Interviewer: The target, an acyl carrier protein from Pseudonocardiaceae, ends in an alanine that nestles between the two chains of an antibody Fv.

The target is MTREDLSAAVVEELAAELTLGEHQVADTDELTGLPGSGSVQLLRVAARLERRFDIEFSDQGLFEAKTVGELTALVAEGLSVRGGA

The starting Fv is VH: EVQLQQSGAELVKPGASVKLSCTASGFSVKYADMHWVKQRPEKGLEWIGRILTYFDILKYDPKFQDKATITADTSSNTAYLQLSSLTSEDTAVYYCAGVDLSGMSYWGQGTTLTVSS VL: DIQMTQSPASLSASVGETVTITCRASGNIDKELAWYQQKQGKSPQLLVYNANKLVDGVPSRFSGSGSGTQYSLKINSLQPEDFGSYYCQHVTPDLRTFGGGTKLEIK

Predicted starting complex, target first:
Amino acid sequence: MTREDLSAAVVEELAAELTLGEHQVADTDELTGLPGSGSVQLLRVAARLERRFDIEFSDQGLFEAKTVGELTALVAEGLSVRGGA
Amino acid sequence: EVQLQQSGAELVKPGASVKLSCTASGFSVKYADMHWVKQRPEKGLEWIGRILTYFDILKYDPKFQDKATITADTSSNTAYLQLSSLTSEDTAVYYCAGVDLSGMSYWGQGTTLTVSS
Amino acid sequence: DIQMTQSPASLSASVGETVTITCRASGNIDKELAWYQQKQGKSPQLLVYNANKLVDGVPSRFSGSGSGTQYSLKINSLQPEDFGSYYCQHVTPDLRTFGGGTKLEIK
């Protein structure tokens, strides 16, 4: 999986939960600024990402992630923990 | 095929520095979580630190923070471990490991470092 | 900082036996724990992540369990290829701490 594949997966889960359709999503976009976003929807996105990647987000990490890129970084951290070393 | 190839064995004098390398093939070091692990006989495994270059993440075990410097060169797809002020306590096998964006981990073959007294 | 105490340090067993290796954390780590196998002369390999999740391709005779401060790796019906060293590790983004290791030898 490449960075583009990871970013695409995060955007897919955002688009599905927020019903974004063909809306273009950039890494710099604020999560709360996306159409259809709200606290409940974003928690559901987090849960979808946790299931998709078999990872667990920390509460602090979820609280601190403000942009699409930061959410993508949080997924990458979860994969790092899952993979060990 | 995914591989991590580490540089060859090193014999160095106390007080010197050494830079060990770990070159990836089959994935990009830029997007991989690259780790260094020390193993001395009878001491087991010790985690040194990790670098994830794309997200500007660099972490060290405090025990190694003044001993080790981890870097990566994305153009050569290589991670590095530099060890300074070498002593006999630094004699060990050093492993690199990488975790890709699918969560799969890969380990290099290890580099033996001998610090002669 | 969390310290990991692994026991036993060494263990002799025969092919076909069941063995259990334990790892104790100095504080609650909430299943942030991995298990590794290292065969003689080889690099370590991840067996278990998140305390009880088996890496794809690892035989089902391996299982991880535990919560809080107490964790175990169980190997049912030992095979010749299972002999080697085993390590637990507390795994977080900021720090990774290995246990002292267990050498599993053929009796």

How should I read the designs?

Designer: All structures and binding effects here are computed, and none has been tested experimentally. H: and L: mark heavy and light chain residues, numbered sequentially along each chain, while target residues, like that alanine, A85, have no prefix.

Interviewer: What does the first candidate, H:L101F, do?

Designer: In CDR-H3, the leucine rests against M1, T2, R3 and L6. With phenylalanine, predicted affinity rises, giving a new running best. The ring gives up T2 but reaches A76, probably bridging nonpolar surfaces on two helices.

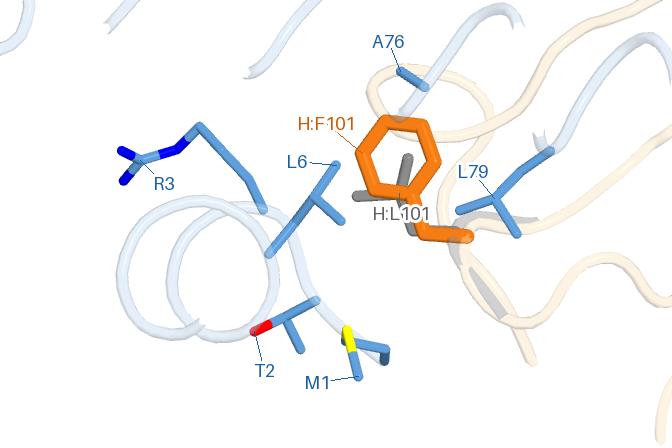
H:L101F beside M1, R3, L6 and A76, with the old side chain gray, the new one orange and target residues blue. Each close-up shows one of several predicted models, with close polar atoms joined by dashes; the text counts only contacts that most of the models share.

Interviewer: And H:V99I, in the same loop?

Designer: The valine lies against G83. Predicted affinity hardly moves, so valine stays. Isoleucine also touches S80 and G84, but these small residues may offer little nonpolar surface to bury.

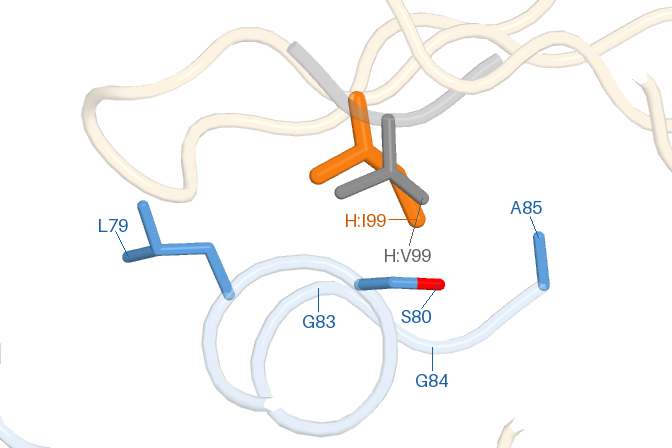
H:V99I with S80, G83 and G84.

Interviewer: What about H:F101Y?

Designer: The phenylalanine contacts M1, R3, L6 and A76. Predicted affinity falls sharply. Tyrosine loses A76, perhaps because its hydroxyl fits poorly against that nonpolar patch.

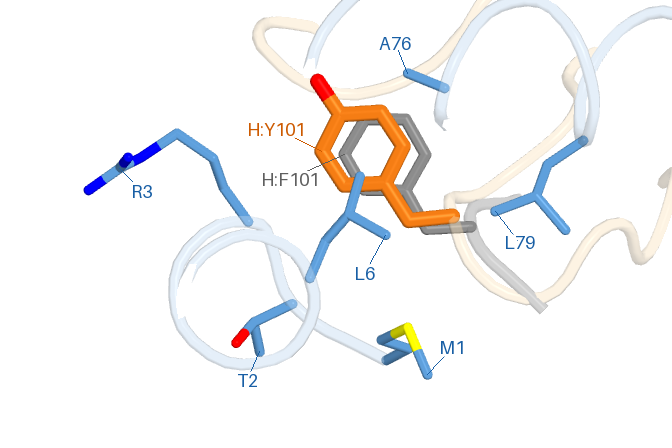
H:F101Y with M1, R3, L6 and A76.

Interviewer: How does H:Y31D fare?

Designer: This CDR-H1 tyrosine leans on R3. Predicted affinity is higher with aspartate, which joins the running best. It touches T2, forms a salt bridge with R3 and hydrogen-bonds to that residue's backbone. These gains apparently outweigh its closeness to the negative E4 and the loss of H:Y54's hydrogen bond to R3.

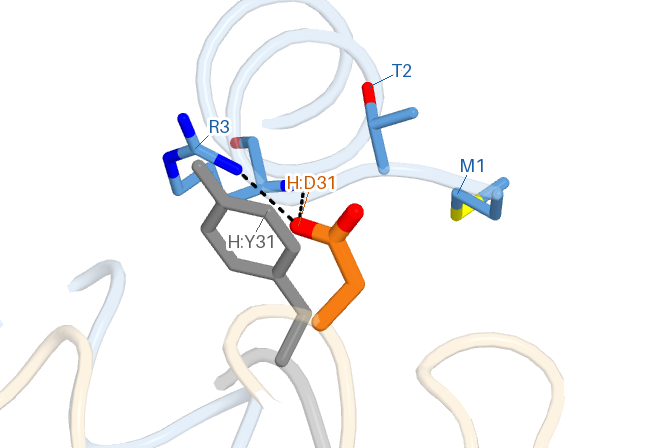
H:Y31D with M1, T2 and R3.

Interviewer: On the light chain, what happens with L:R96L?

Designer: The CDR-L3 arginine hydrogen-bonds to S80 and the backbone of G84. Predicted affinity is far lower, and the complex has no reliable modelled arrangement. Leucine's side chain cannot make those bonds, which plausibly anchor the target's tail.

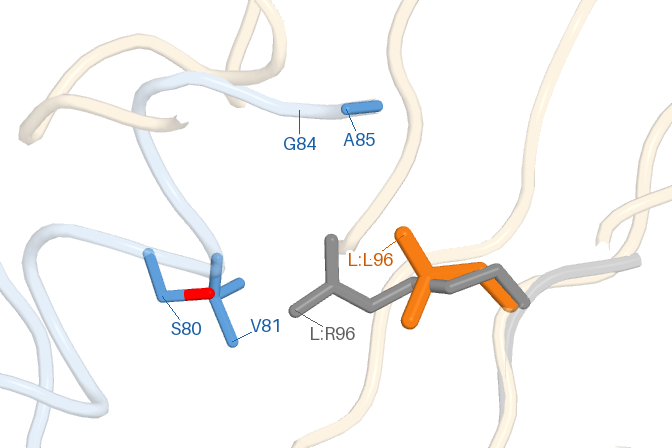
L:R96L laid onto the earlier design's pose, with S80, V81, G84 and A85.

Interviewer: What comes of H:K30E/H:M104R?

Designer: The lysine sits against R3, positive beside positive, while the methionine makes no lasting target contact. The pair raises predicted affinity and becomes the running best. Glutamate forms a salt bridge with R3, and H:H35 gains a hydrogen bond to S80. H:R104 also makes no lasting contact, so the charge reversal is the likelier cause, though neither edit is tried alone.

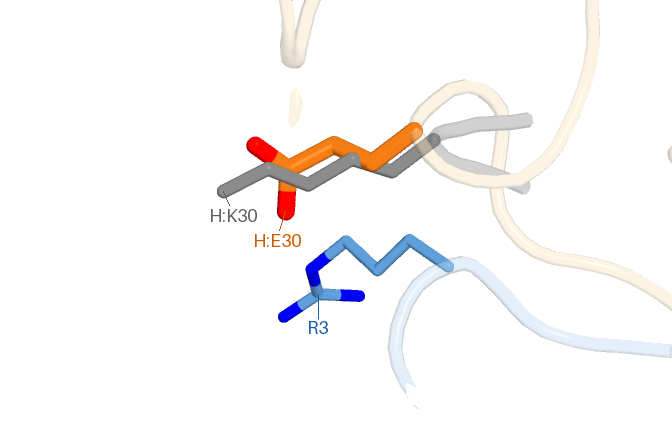
H:K30E with R3.

Interviewer: And H:L52D/H:F55M, in CDR-H2?

Designer: The leucine only grazes A76 and E77, and the phenylalanine covers T72, A73 and A76. Predicted affinity falls. Methionine keeps those neighbours and aspartate pairs with R3, but H:R50 and H:I57 lose E77, and H:H35 loses S80. An acid near E77 may unsettle the loop, or methionine may pack less firmly than a ring.

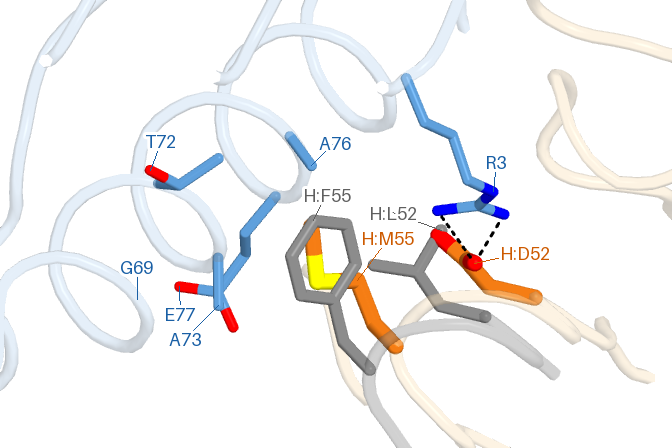
H:L52D/H:F55M with R3, T72, A73, A76 and E77.

Interviewer: What does H:F101I do?

Designer: In the running best, the ring touches M1, T2, R3, L6 and A76. There is a steep fall in predicted affinity. Isoleucine misses A76, and H:D31 loses its bond to the R3 backbone. Being hydrophobic seems insufficient without the ring's reach and shape.

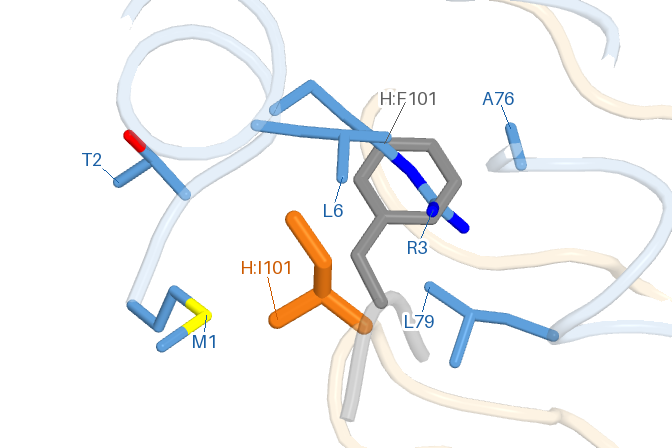
H:F101I with M1, R3, L6 and A76.

Interviewer: How about H:R50P/H:F101P?

Designer: The CDR-H2 arginine forms a salt bridge with E77, and the phenylalanine spans the helices. Predicted affinity is much lower. H:P50 has no stable target contact, and H:P101 keeps only M1 and T2. H:E30 and H:D31 lose their salt bridges to R3, although H:D33 picks up R3 and H:K59 picks up E77. Losing the ring probably matters, but either proline could also distort the backbone.

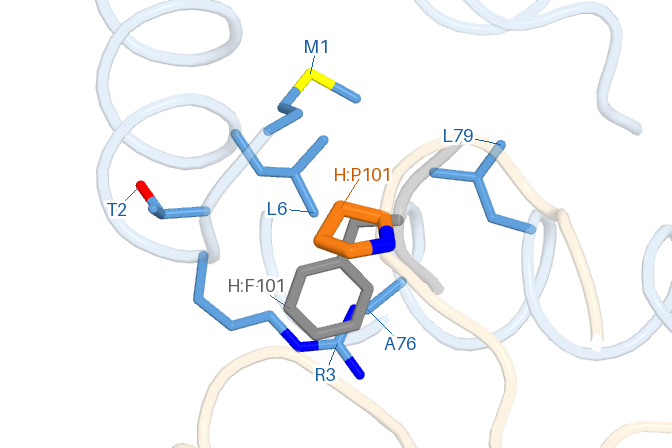
H:F101P with M1, T2, R3, L6 and A76.

Interviewer: And H:D31V/H:V99S?

Designer: The aspartate holds R3 by side chain and backbone, and the valine now meets S80 and G83. Together the edits send predicted affinity far lower. H:V31 merely rests on R3, H:E30 loses its salt bridge too, and serine just brushes L79 and G83. Hydrogen bonds around the tail rearrange, so either site could be responsible.

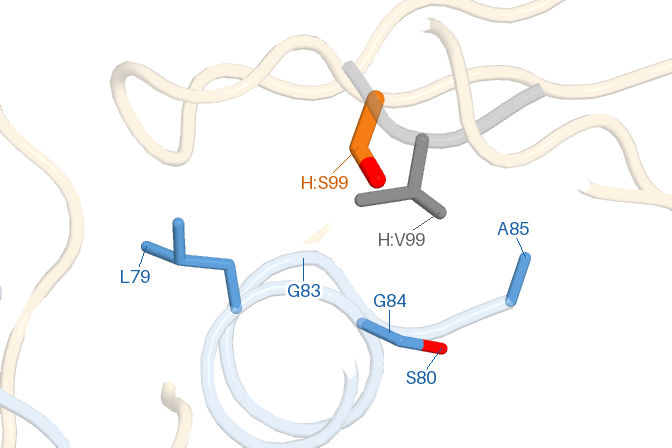
H:V99S with L79, S80 and G83.

Interviewer: What happens with H:F55D/H:D100Y?

Designer: The phenylalanine lies across T72, A73 and A76, while the CDR-H3 aspartate scarcely reaches L79. This candidate's predicted affinity is lower. Tyrosine contacts M1 and bonds to its backbone. H:D55 leaves the helix face for R3, which loses its salt bridges to H:E30 and H:D31. The new acid seems only to replace existing partners while sacrificing packing, though the edits' effects cannot be separated.

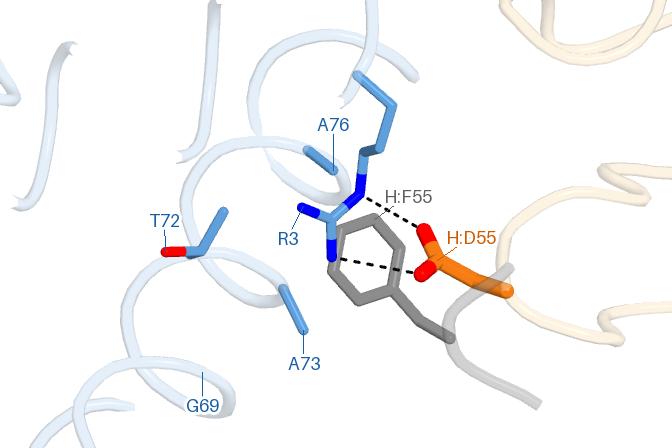
H:F55D with R3, T72, A73 and A76.

Interviewer: Where does H:E30A/H:F101L lead?

Designer: The glutamate pairs with R3, and the ring stretches from M1 to A76. Predicted affinity falls. Alanine makes no persistent contact, leucine misses L6 and A76, and H:D31 loses its salt bridge. Weaker charge pairing and thinner packing may both contribute.

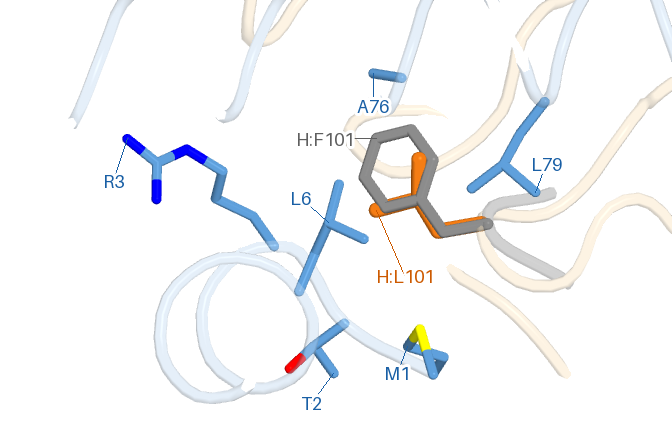
H:F101L with M1, R3, L6 and A76.

Interviewer: And H:F55L by itself?

Designer: That ring covers T72, A73 and A76. With leucine, predicted affinity is lower. It retains only A73, and H:H35 and H:V99 lose S80. A broad, flat side chain appears to suit this helix face.

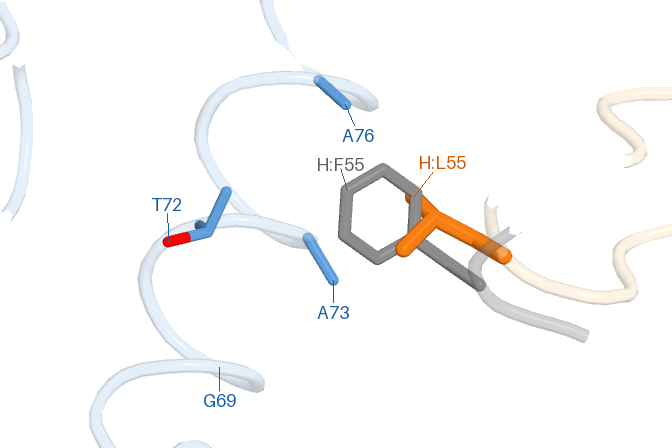
H:F55L with T72, A73 and A76.

Interviewer: What about H:D31Y, restoring the original residue?

Designer: The aspartate touches T2 and grips R3 through a salt bridge and a backbone hydrogen bond. Predicted affinity falls a long way. Tyrosine only lies against R3, H:E30 loses its salt bridge, and H:H35 and H:V99 lose S80. As with valine here, the neighbouring glutamate's pairing disappears, suggesting that aspartate helps position R3 for both.

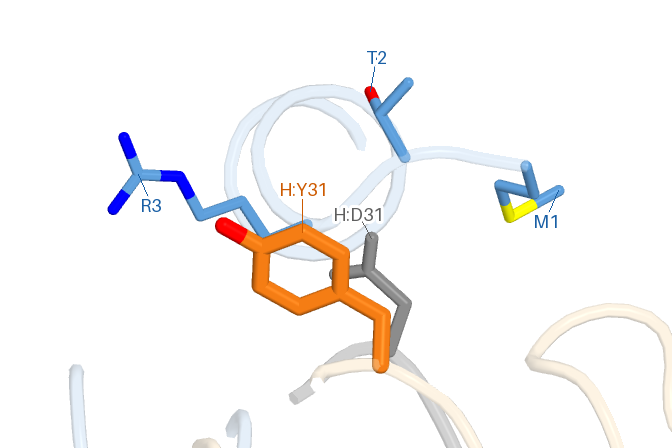
H:D31Y with M1, T2 and R3.

Interviewer: And H:R50G?

Designer: The arginine pairs with E77. Predicted affinity is essentially unchanged, and the running best stands. Glycine has no steady contact and H:I57 leaves E77, but H:L52 settles against A76 and E77, perhaps compensating. That salt bridge looks dispensable, so its loss alone is unlikely to explain the double proline result.

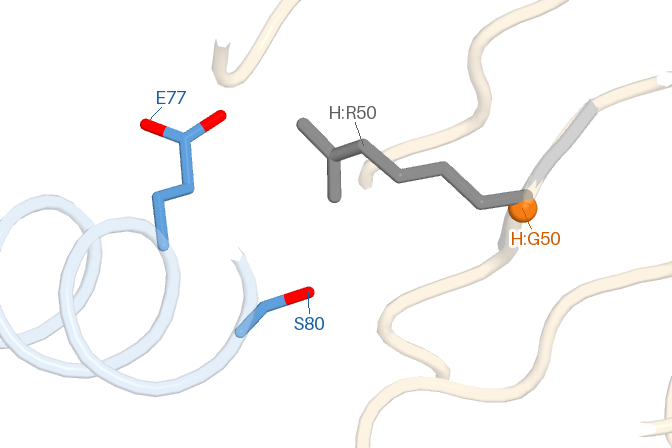
H:R50G with E77 and S80.

Interviewer: Which design comes out best overall?

Designer: The one carrying H:K30E/H:Y31D/H:L101F/H:M104R. Its predicted affinity is far higher than the start's, with a confidently modelled interface.

Its sequences are VH: EVQLQQSGAELVKPGASVKLSCTASGFSVEDADMHWVKQRPEKGLEWIGRILTYFDILKYDPKFQDKATITADTSSNTAYLQLSSLTSEDTAVYYCAGVDFSGRSYWGQGTTLTVSS VL: DIQMTQSPASLSASVGETVTITCRASGNIDKELAWYQQKQGKSPQLLVYNANKLVDGVPSRFSGSGSGTQYSLKINSLQPEDFGSYYCQHVTPDLRTFGGGTKLEIK

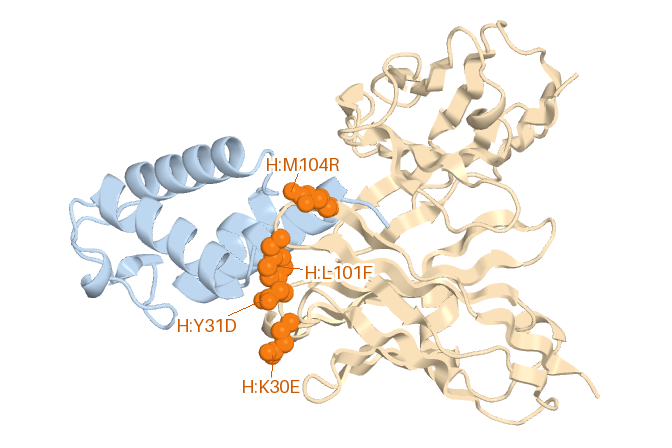
The whole final complex, with the target pale blue, the binder pale orange and side chains that differ from the start as orange spheres.

Interviewer: So what does this target want from a binder?

Designer: The predictions favor acids beside R3, especially aspartate at H:31, with glutamate at H:30 less firmly established. They favor phenylalanine at H:101, reaching from L6 to A76, and at H:55, across T72, A73 and A76. The tail appears to need hydrogen bonds, notably from L:R96 to S80 and G84. L:Y36 and L:Q89 also bond to A85, though neither is varied.

H:99 accepts valine or isoleucine, H:50 tolerates glycine, and H:R104's contribution is unresolved. The predictions argue against tyrosine or aliphatic replacements at H:101, leucine at H:55 or L:96, and giving up the acid at H:31. Extra acids aimed at R3 from CDR-H2 appear only in candidates with lower predicted affinity, where other contacts are lost.